Nanobody design against a MarR family transcriptional regulator

The binder covers a largely hydrophobic surface where a helix lies beside an exposed strand edge, and it reaches onto a neighbouring helix end and loop. This surface belongs to a MarR family transcriptional regulator from Alphaproteobacteria. All structures and binding effects here are computed, and none is measured at the bench.

Target sequence: MTKVDVHVAEPFSASRRRILDALAQSDAGETVDEFHIVFPDWTTLASVMTPSRLTLLRHLHAHPGSSVADLARGLKRDDTRVQEDVEALTAAGLIDRDDFGLSAAYSEIRASIAL

Starting nanobody sequence: QVQLVESGGGLVQAGGSLRLSCAVSGRTVSRNDVGWFRQAPGKEREFVAGIKGRNGNTYVADSAKGRFTISRDNAKNSVYLQMDSLKPEDTALYYCAALDGVVVNGIEDEGFYNYWGQGTQVTVSS

Structure prediction before any mutation:
Amino acid sequence: MTKVDVHVAEPFSASRRRILDALAQSDAGETVDEFHIVFPDWTTLASVMTPSRLTLLRHLHAHPGSSVADLARGLKRDDTRVQEDVEALTAAGLIDRDDFGLSAAYSEIRASIAL
Amino acid sequence: QVQLVESGGGLVQAGGSLRLSCAVSGRTVSRNDVGWFRQAPGKEREFVAGIKGRNGNTYVADSAKGRFTISRDNAKNSVYLQMDSLKPEDTALYYCAALDGVVVNGIEDEGFYNYWGQGTQVTVSS
Repeated sequence: MTKVDVHVAEPFSASRRRILDALAQSDAGETVDEFHIVFPDWTTLASVMTPSRLTLLRHLHAHPGSSVADLARGLKRDDTRVQEDVEALTAAGLIDRDDFGLSAAYSEIRASIAL
Repeated sequence: QVQLVESGGGLVQAGGSLRLSCAVSGRTVSRNDVGWFRQAPGKEREFVAGIKGRNGNTYVADSAKGRFTISRDNAKNSVYLQMDSLKPEDTALYYCAALDGVVVNGIEDEGFYNYWGQGTQVTVSS
């Protein structure tokens, strides 16, 4: 079960510290299983992680190897809009593409928001 | 620890092609993201292309789409940038860099890269 943590508008030094910690764990021979998505601001996060895209991710997680056409059919959505969503989610690192099709490998997206 | 050595730069006429190589040692290319960046005189360093270690997904900057292709050879632990249809504005010092893949959307952000090569000069004459 692979998880990814979402960070928004954090100082760059926090992102760099995560990378340095991962390097130190790897140099010590430890397996590094932590994955992170970093957005510069809330507008960017909101534009990438829309409700329909989260629904798409859940569907794709349950149906690895789907094509865009398969996703559009299963979600009962327009092919062009689904293609746009797949491109955005792939750029964000949430969708993998290989010879067998598309997949959403992360089982959980985690975020904590301090008020 | 991790070392990156670029090669393949040089002088080429506009419309020509070059293939840059980045030999990686100390870590495997299948574990790390590798990116190519370039810096022209008087300009900020910019992302050109990258390849993710975990899944092999490639990313190409808009200015290079359709002209540049990034690939890797795991057996030689190397990453390549094939540059076609070169233009004078592609003239720059080209760097390869490596990033641990824990930040999954960081491949275009030079600040996340911990290891950098010395750079190879590409000069495109008109």

Numbering is sequential along each chain, without an antibody scheme. In the starting model, CDR3 residues Val102 and Val104 form backbone hydrogen bonds with target His36 on the strand, while other CDR3 side chains cover target Ile19, Ala22 and Leu23 on the helix. CDR2 meets the target around Thr90 and Asp96, and CDR1 reaches target Ser26 and Asp27. Every change is made in the binder, on the working design, meaning the best so far.

Trial 1. Computed p.Tyr59Ile and p.Tyr115Arg against the working design; strongly negative for binding. Tyr59 in CDR2 hydrogen-bonds to the backbone of target Thr90, and Tyr115 in CDR3 rests on target Leu23. Isoleucine cannot make that bond, and arginine brings charge to a hydrophobic contact. Either may matter, but the variant has no reliable placement to inspect.

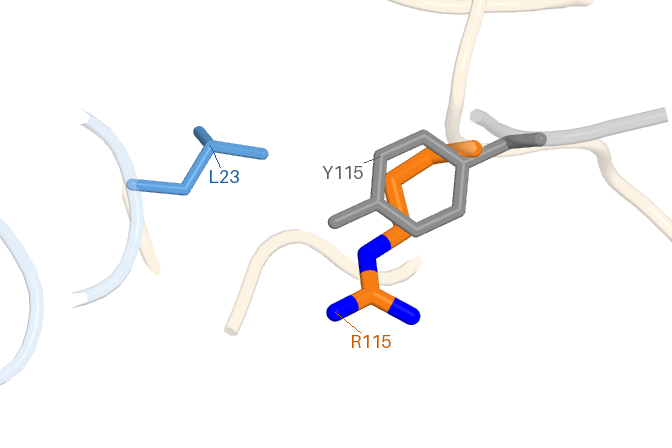
Binder change p.Tyr115Arg beside target Leu23, with the old side chain in gray, the new one in orange and the target in blue. Here and below, any dashes link polar atoms that lie close in one sampled model; some don't hold up in repeat predictions, and the text doesn't count them.

Trial 2. With p.Val103Phe and p.Phe112Ile, predicted association deteriorates sharply. Both original CDR3 residues touch target Ile19 and Val38, and Phe112 also covers target Phe12 and Ser15. The model finds no dependable complex. Moving the aromatic bulk may crowd one part of this shared patch while leaving another poorly filled.

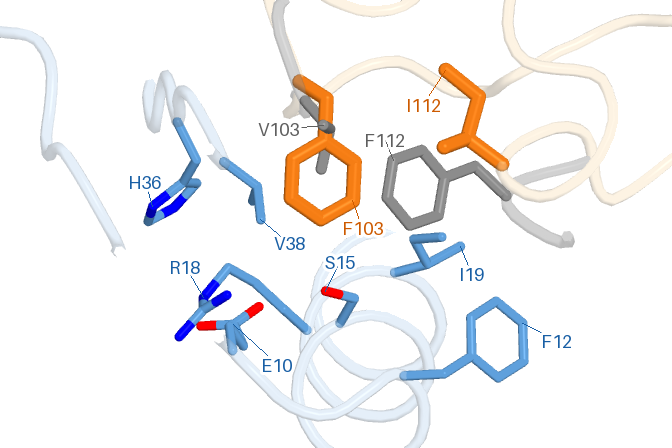
Changes p.Val103Phe and p.Phe112Ile among target Phe12, Ser15, Ile19 and Val38.

Trial 3. Under evaluation are p.Val102Phe, p.Asp109Ile and p.Tyr115Leu, all in CDR3, and the result is a much looser predicted binder. Val102 sits against target Ile19 and Ala22, Asp109 only grazes target Phe12, and Tyr115 lies on target Leu23. A ring at 102 may not fit between helix and strand, though the variant's contacts are too uncertain to check.

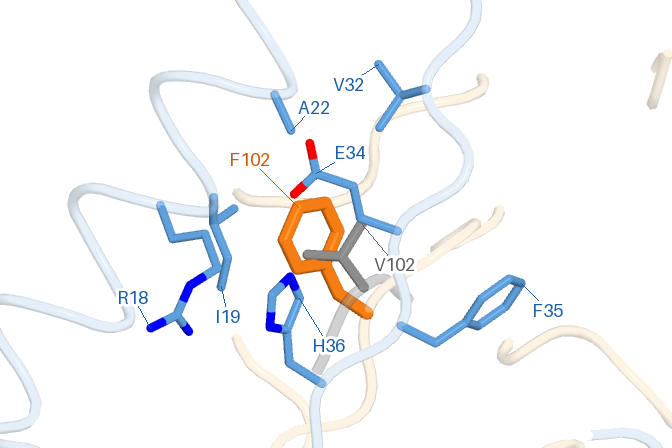
Change p.Val102Phe with target Ile19, Ala22 and His36.

Trial 4. As for p.Asn55Arg and p.Val102Gly, modelled binding suffers badly. Asn55 in CDR2 hydrogen-bonds to target Asp96. Arginine could in principle pair with that acid, but no trustworthy arrangement emerges. Glycine removes the side chain that meets target Ile19 and Ala22, and may loosen the backbone that pairs with target His36.

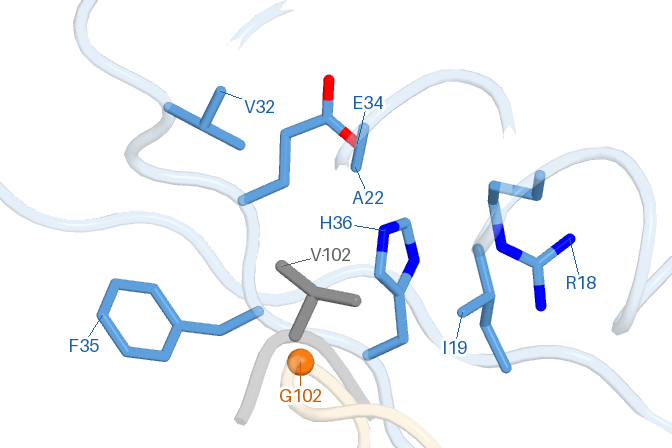
Change p.Val102Gly with target Arg18, Ile19, Ala22 and His36.

Trial 5. For the p.Asn55Ser and p.Val103Ile variant, predicted affinity improves. Ser55 stays against target Asp96 without the old hydrogen bond, while binder Asn57 gains one to the backbone of target Ile95. Ile103 keeps valine's contacts with target Ile19 and Val38. Fuller hydrophobic packing or a resettled CDR2 could account for the gain. Both changes enter the working design.

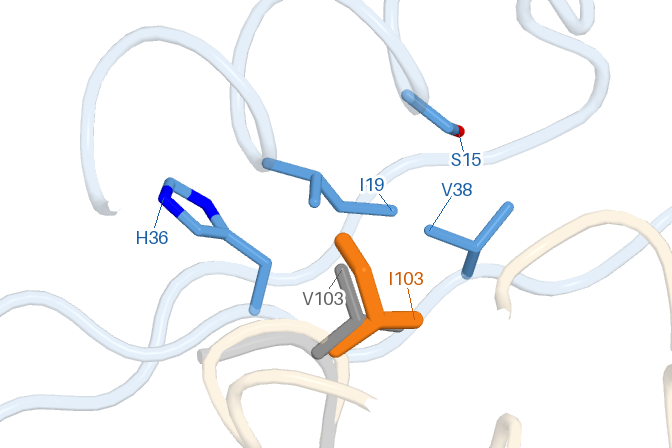
Change p.Val103Ile near target Ser15, Ile19, His36 and Val38.

Trial 6. Computed p.Val104Leu and p.Asn105Val against the working design; strongly negative for binding. Val104 nestles among target Phe35, Ile37 and Gly93. Asn105 touches target Ile37 and Ala92 and hydrogen-bonds to the backbone of target Val38. The variant cannot be placed reliably, perhaps because leucine alters the fit and valine has no polar side chain to offer the strand.

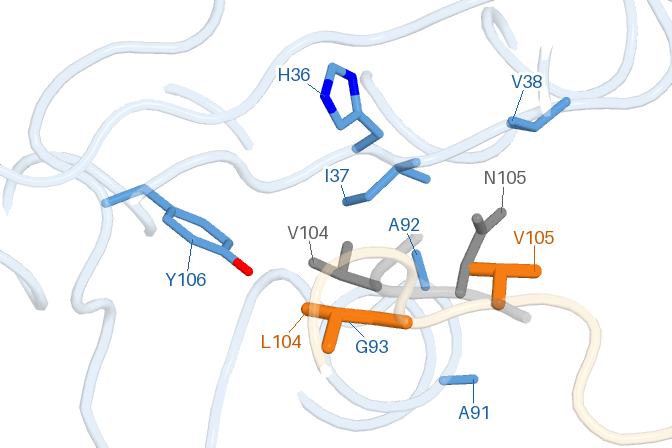
Changes p.Val104Leu and p.Asn105Val by target Ile37, Val38, Ala92 and Gly93.

Trial 7. With p.Asp100Arg and p.Ile103Val, modelled association seems to deteriorate. Where Asp100 in CDR3 meets only target Leu23, arginine also reaches target Ala22 and Val32 and hydrogen-bonds to target Ser26. However, Val103 keeps target Ile19 but loses Val38, and binder Asn114 loses its hydrogen bond to target Arg16. The wider reach of arginine does not make this pair an improvement.

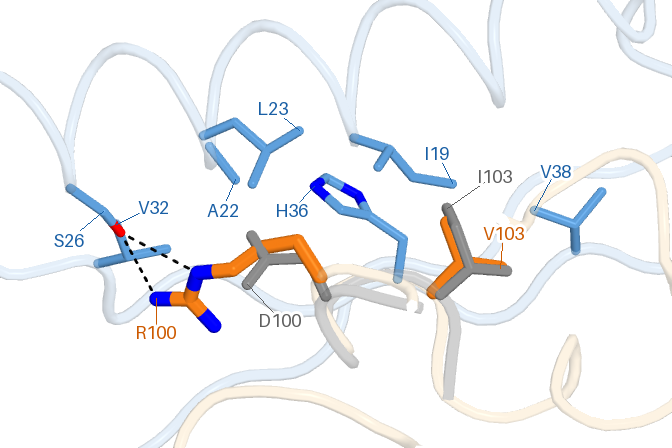
Changes p.Asp100Arg and p.Ile103Val with target Ile19, Leu23, Ser26 and Val38.

Trial 8. The changes evaluated are p.Val104Ala and p.Tyr113Pro, and the binder is predicted to be far looser than the working design. Alanine trims the side chain that meets target Phe35, Ile37 and Gly93. Tyr113 merely brushes target Arg16, but proline could distort the CDR3 backbone. No credible complex is available to separate these explanations.

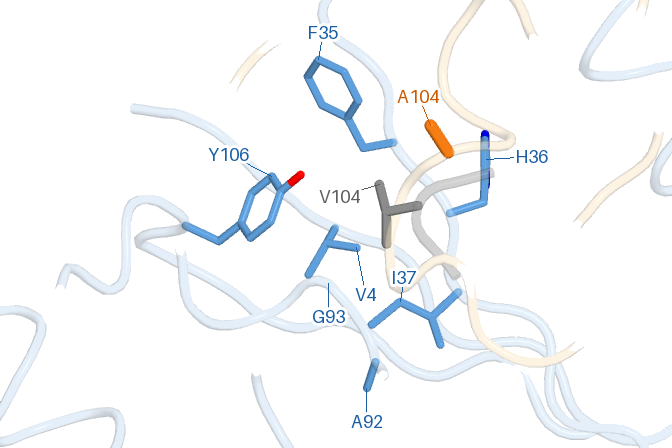
Change p.Val104Ala, overlaid on the earlier design's pose, near target Phe35, Ile37 and Gly93.

Trial 9. On the matter of p.Asp100Val and p.Phe112Leu, predicted binding improves. Val100 keeps the contact with target Leu23, a hydrophobic partner that plausibly suits it better than a carboxylate. Leu112 retains target Phe12 and Ile19 but leaves Ser15. Binder Ile103 now reaches target Ser15 and Arg18, and binder Leu99 meets target Ile19. The bond from binder Asn114 to target Arg16 goes here too, so it appears dispensable. Both changes are carried forward.

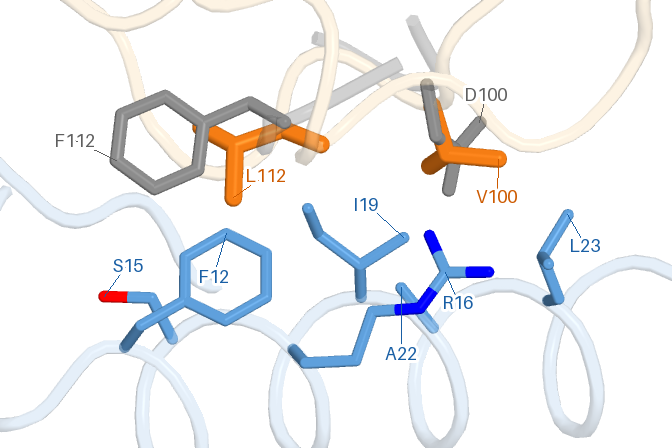
Changes p.Phe112Leu and p.Asp100Val along target Phe12, Ser15, Ile19 and Leu23.

Trial 10. Computed p.Asn57Arg and p.Leu112Ile against the working design; heavily negative for binding. Asn57 in CDR2 lies on target Asp96 and hydrogen-bonds to the backbone of target Ile95 and Arg97, a spacing that arginine probably overshoots. Isoleucine branches closer to the backbone than leucine and may sit poorly on target Phe12 and Ile19. The variant's own contacts remain unresolved.

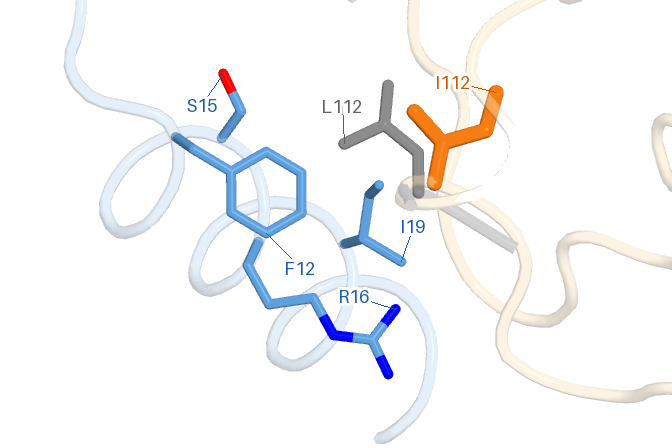
Change p.Leu112Ile, overlaid on the earlier design's pose, beside target Phe12 and Ile19.

Trial 11. With p.Arg27Tyr, p.Asn105Ser and p.Leu112Ile, predicted association falls steeply. Arg27 in CDR1 hydrogen-bonds to target Ser26 and makes a salt bridge with target Asp27, which tyrosine cannot replace. Ser105 may be too short to reach the backbone of target Val38, and Ile112 again alters the shape facing target Phe12 and Ile19. Without a dependable model, the cost cannot be apportioned.

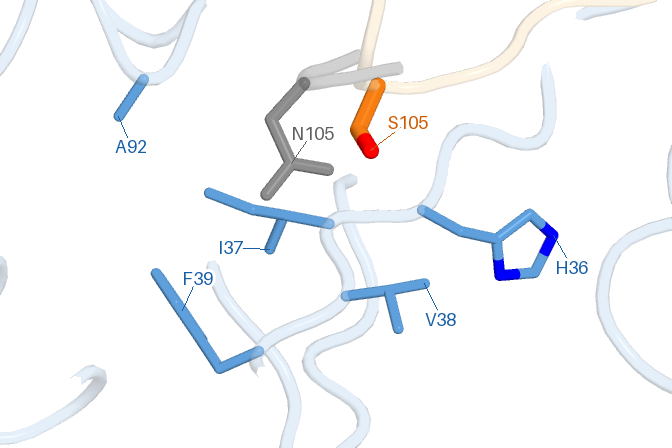
Change p.Asn105Ser, overlaid on the earlier design's pose, by target Ile37, Val38 and Ala92.

Trial 12. This trial evaluates p.Val100Pro, p.Asp109Gly and p.Tyr113Phe, and the expected binding is much looser. Pro100 adds target Ile19 and Ala22 to the Leu23 contact, while positions 109 and 113 lose their faint touches on target Phe12 and Arg16. Binder Tyr59 loses its bond to target Thr90, and binder Ile103 leaves target Ser15 and Arg18. Proline and glycine may reshape CDR3 enough to shift the wider interface.

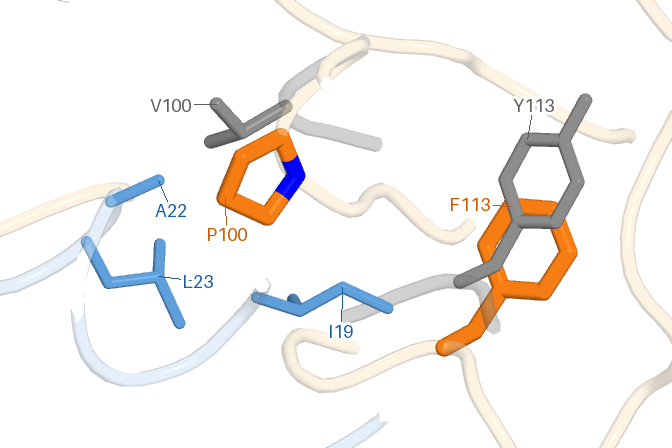
Changes p.Val100Pro and p.Tyr113Phe with target Ile19, Ala22 and Leu23.

Trial 13. As for p.Tyr59Phe, p.Val102Asn and p.Leu112Phe, computed binding improves. Phe59 trades the hydrogen bond for packing against target Thr90 and Ala91. Asn102 gives up target Ile19, keeps Ala22 and the His36 backbone pairing, and adds a hydrogen bond to the backbone of target Arg18. Phe112 regains target Ser15 as binder Ile103 leaves target Ser15 and Arg18. Bonding to both helix and strand through Asn102 may help, though its share is not isolated. All three changes are kept.

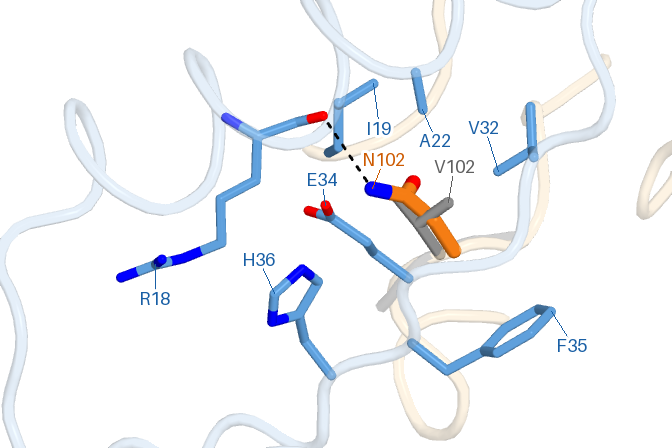
Change p.Val102Asn among target Arg18, Ile19, Ala22 and His36.

Trial 14. For the p.Leu99Ile, p.Asn105Ala and p.Asn114Ile variant, predicted affinity declines greatly. In the working design's CDR3, Leu99 has no lasting target contact and Asn114 rests on target Leu23. Alanine at 105 removes the amide that can bond to the backbone of target Val38. That is a plausible cause, but the variant's position on the target is uncertain.

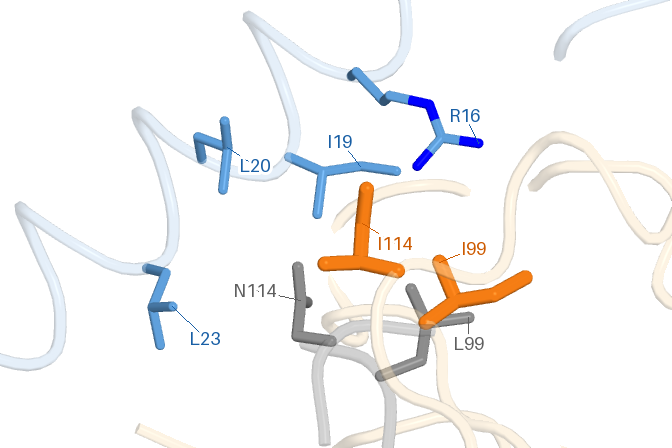
Changes p.Asn114Ile and p.Leu99Ile near target Arg16, Ile19, Leu20 and Leu23.

Trial 15. Computed p.Val100Ser and p.Asn102Val against the working design; negative for binding. Val100 by now touches target Ala22 and Leu23, and serine keeps only the latter. Val102 recovers target Ile19 and holds the His36 pairing but forfeits the bond to target Arg18. Binder Arg54 also slips off target Phe35. The result supports Val100 and Asn102 as a pair without separating them.

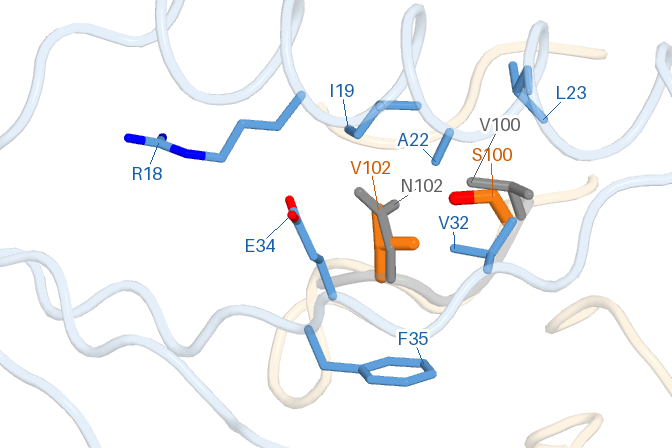
Changes p.Asn102Val and p.Val100Ser with target Arg18, Ile19, Ala22 and Leu23.

Trial 16. With p.Asn105Leu and p.Phe112Tyr, modelled association worsens severely, and no convincing complex forms. Leucine is close to asparagine in size, but its side chain cannot hydrogen-bond to target Val38. Tyrosine adds a hydroxyl to the ring that covers target Phe12, Ser15 and Ile19, where burying it may be costly.

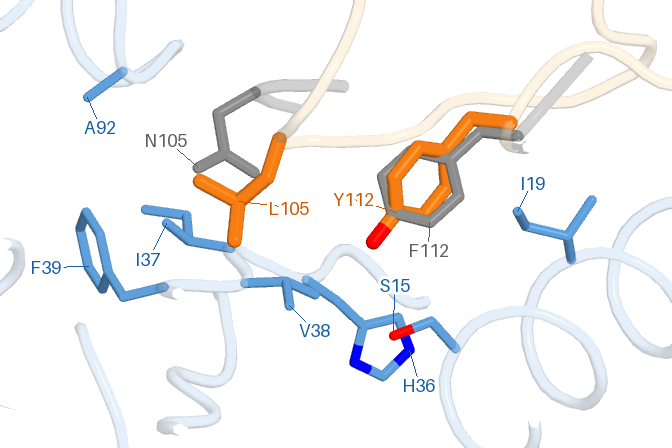
Changes p.Asn105Leu and p.Phe112Tyr, overlaid on the earlier design's pose, with target Ser15, Ile19, Ile37 and Val38.

Trial 17. Under evaluation are p.Asn102Tyr and p.Val104Thr, and the result is a far looser predicted binder. Both positions pair with the backbone of target His36. Tyrosine may be too large for asparagine's place by target Arg18 and Ala22, while threonine keeps valine's shape but brings a hydroxyl toward target Phe35 and Ile37. No reliable placement is found to test either idea.

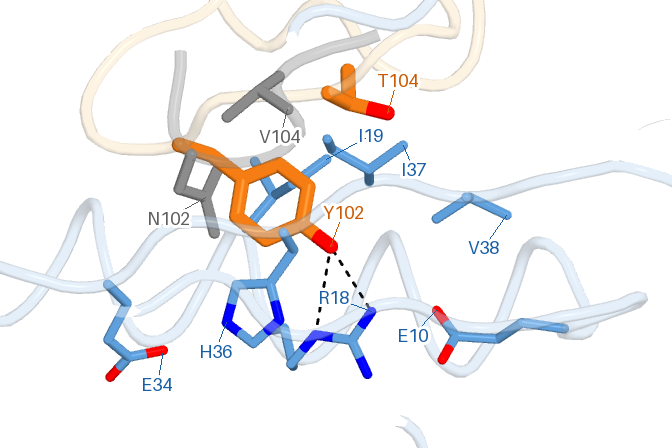
Changes p.Asn102Tyr and p.Val104Thr around target Arg18, His36 and Ile37.

The best design overall comes from trial 13 and carries p.Asn55Ser, p.Tyr59Phe, p.Asp100Val, p.Val102Asn and p.Val103Ile. It is predicted to bind far better than the start, with moderate confidence in the modelled interface.

Final sequence: QVQLVESGGGLVQAGGSLRLSCAVSGRTVSRNDVGWFRQAPGKEREFVAGIKGRSGNTFVADSAKGRFTISRDNAKNSVYLQMDSLKPEDTALYYCAALVGNIVNGIEDEGFYNYWGQGTQVTVSS

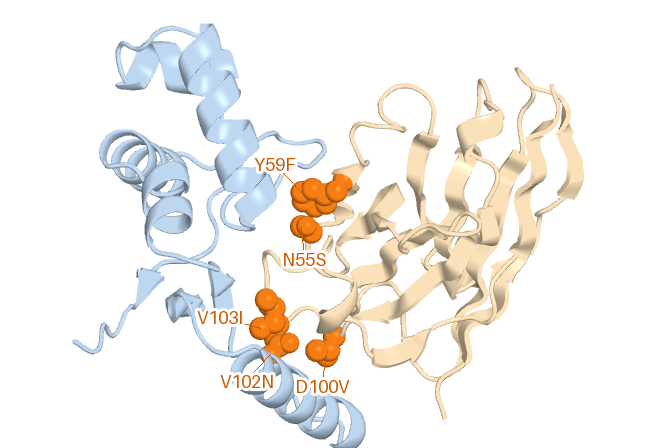
The whole final complex, with the target in pale blue, the binder in pale orange and side chains that differ from the start as orange spheres.

The predictions favor a binder whose CDR3 positions 102 to 105 run along the target strand, with backbone pairing to target His36. Because every trial combines changes, preferences at single positions are inferences. The favored run has a compact Asn102 bonding to the helix backbone, an aliphatic Ile103 on target Ile19 and Val38, a nonpolar Val104 on target Phe35 and Ile37, and Asn105 bonding to the backbone of target Val38. On the helix, the models favor binder Val100 and Tyr115 against target Leu23, and phenylalanine or leucine at binder position 112. At the edges, they retain binder Arg27 opposite target Asp27, short polar Ser55 and Asn57 by target Asp96, and an aromatic ring at binder position 59.

The predictions argue against aromatic bulk at binder positions 102 and 103, glycine at 102, isoleucine or tyrosine at 112, and proline at 100 or 113. Every variant that replaces binder Val104, Asn105 or Tyr115 is predicted to bind far worse, so those residues are best kept.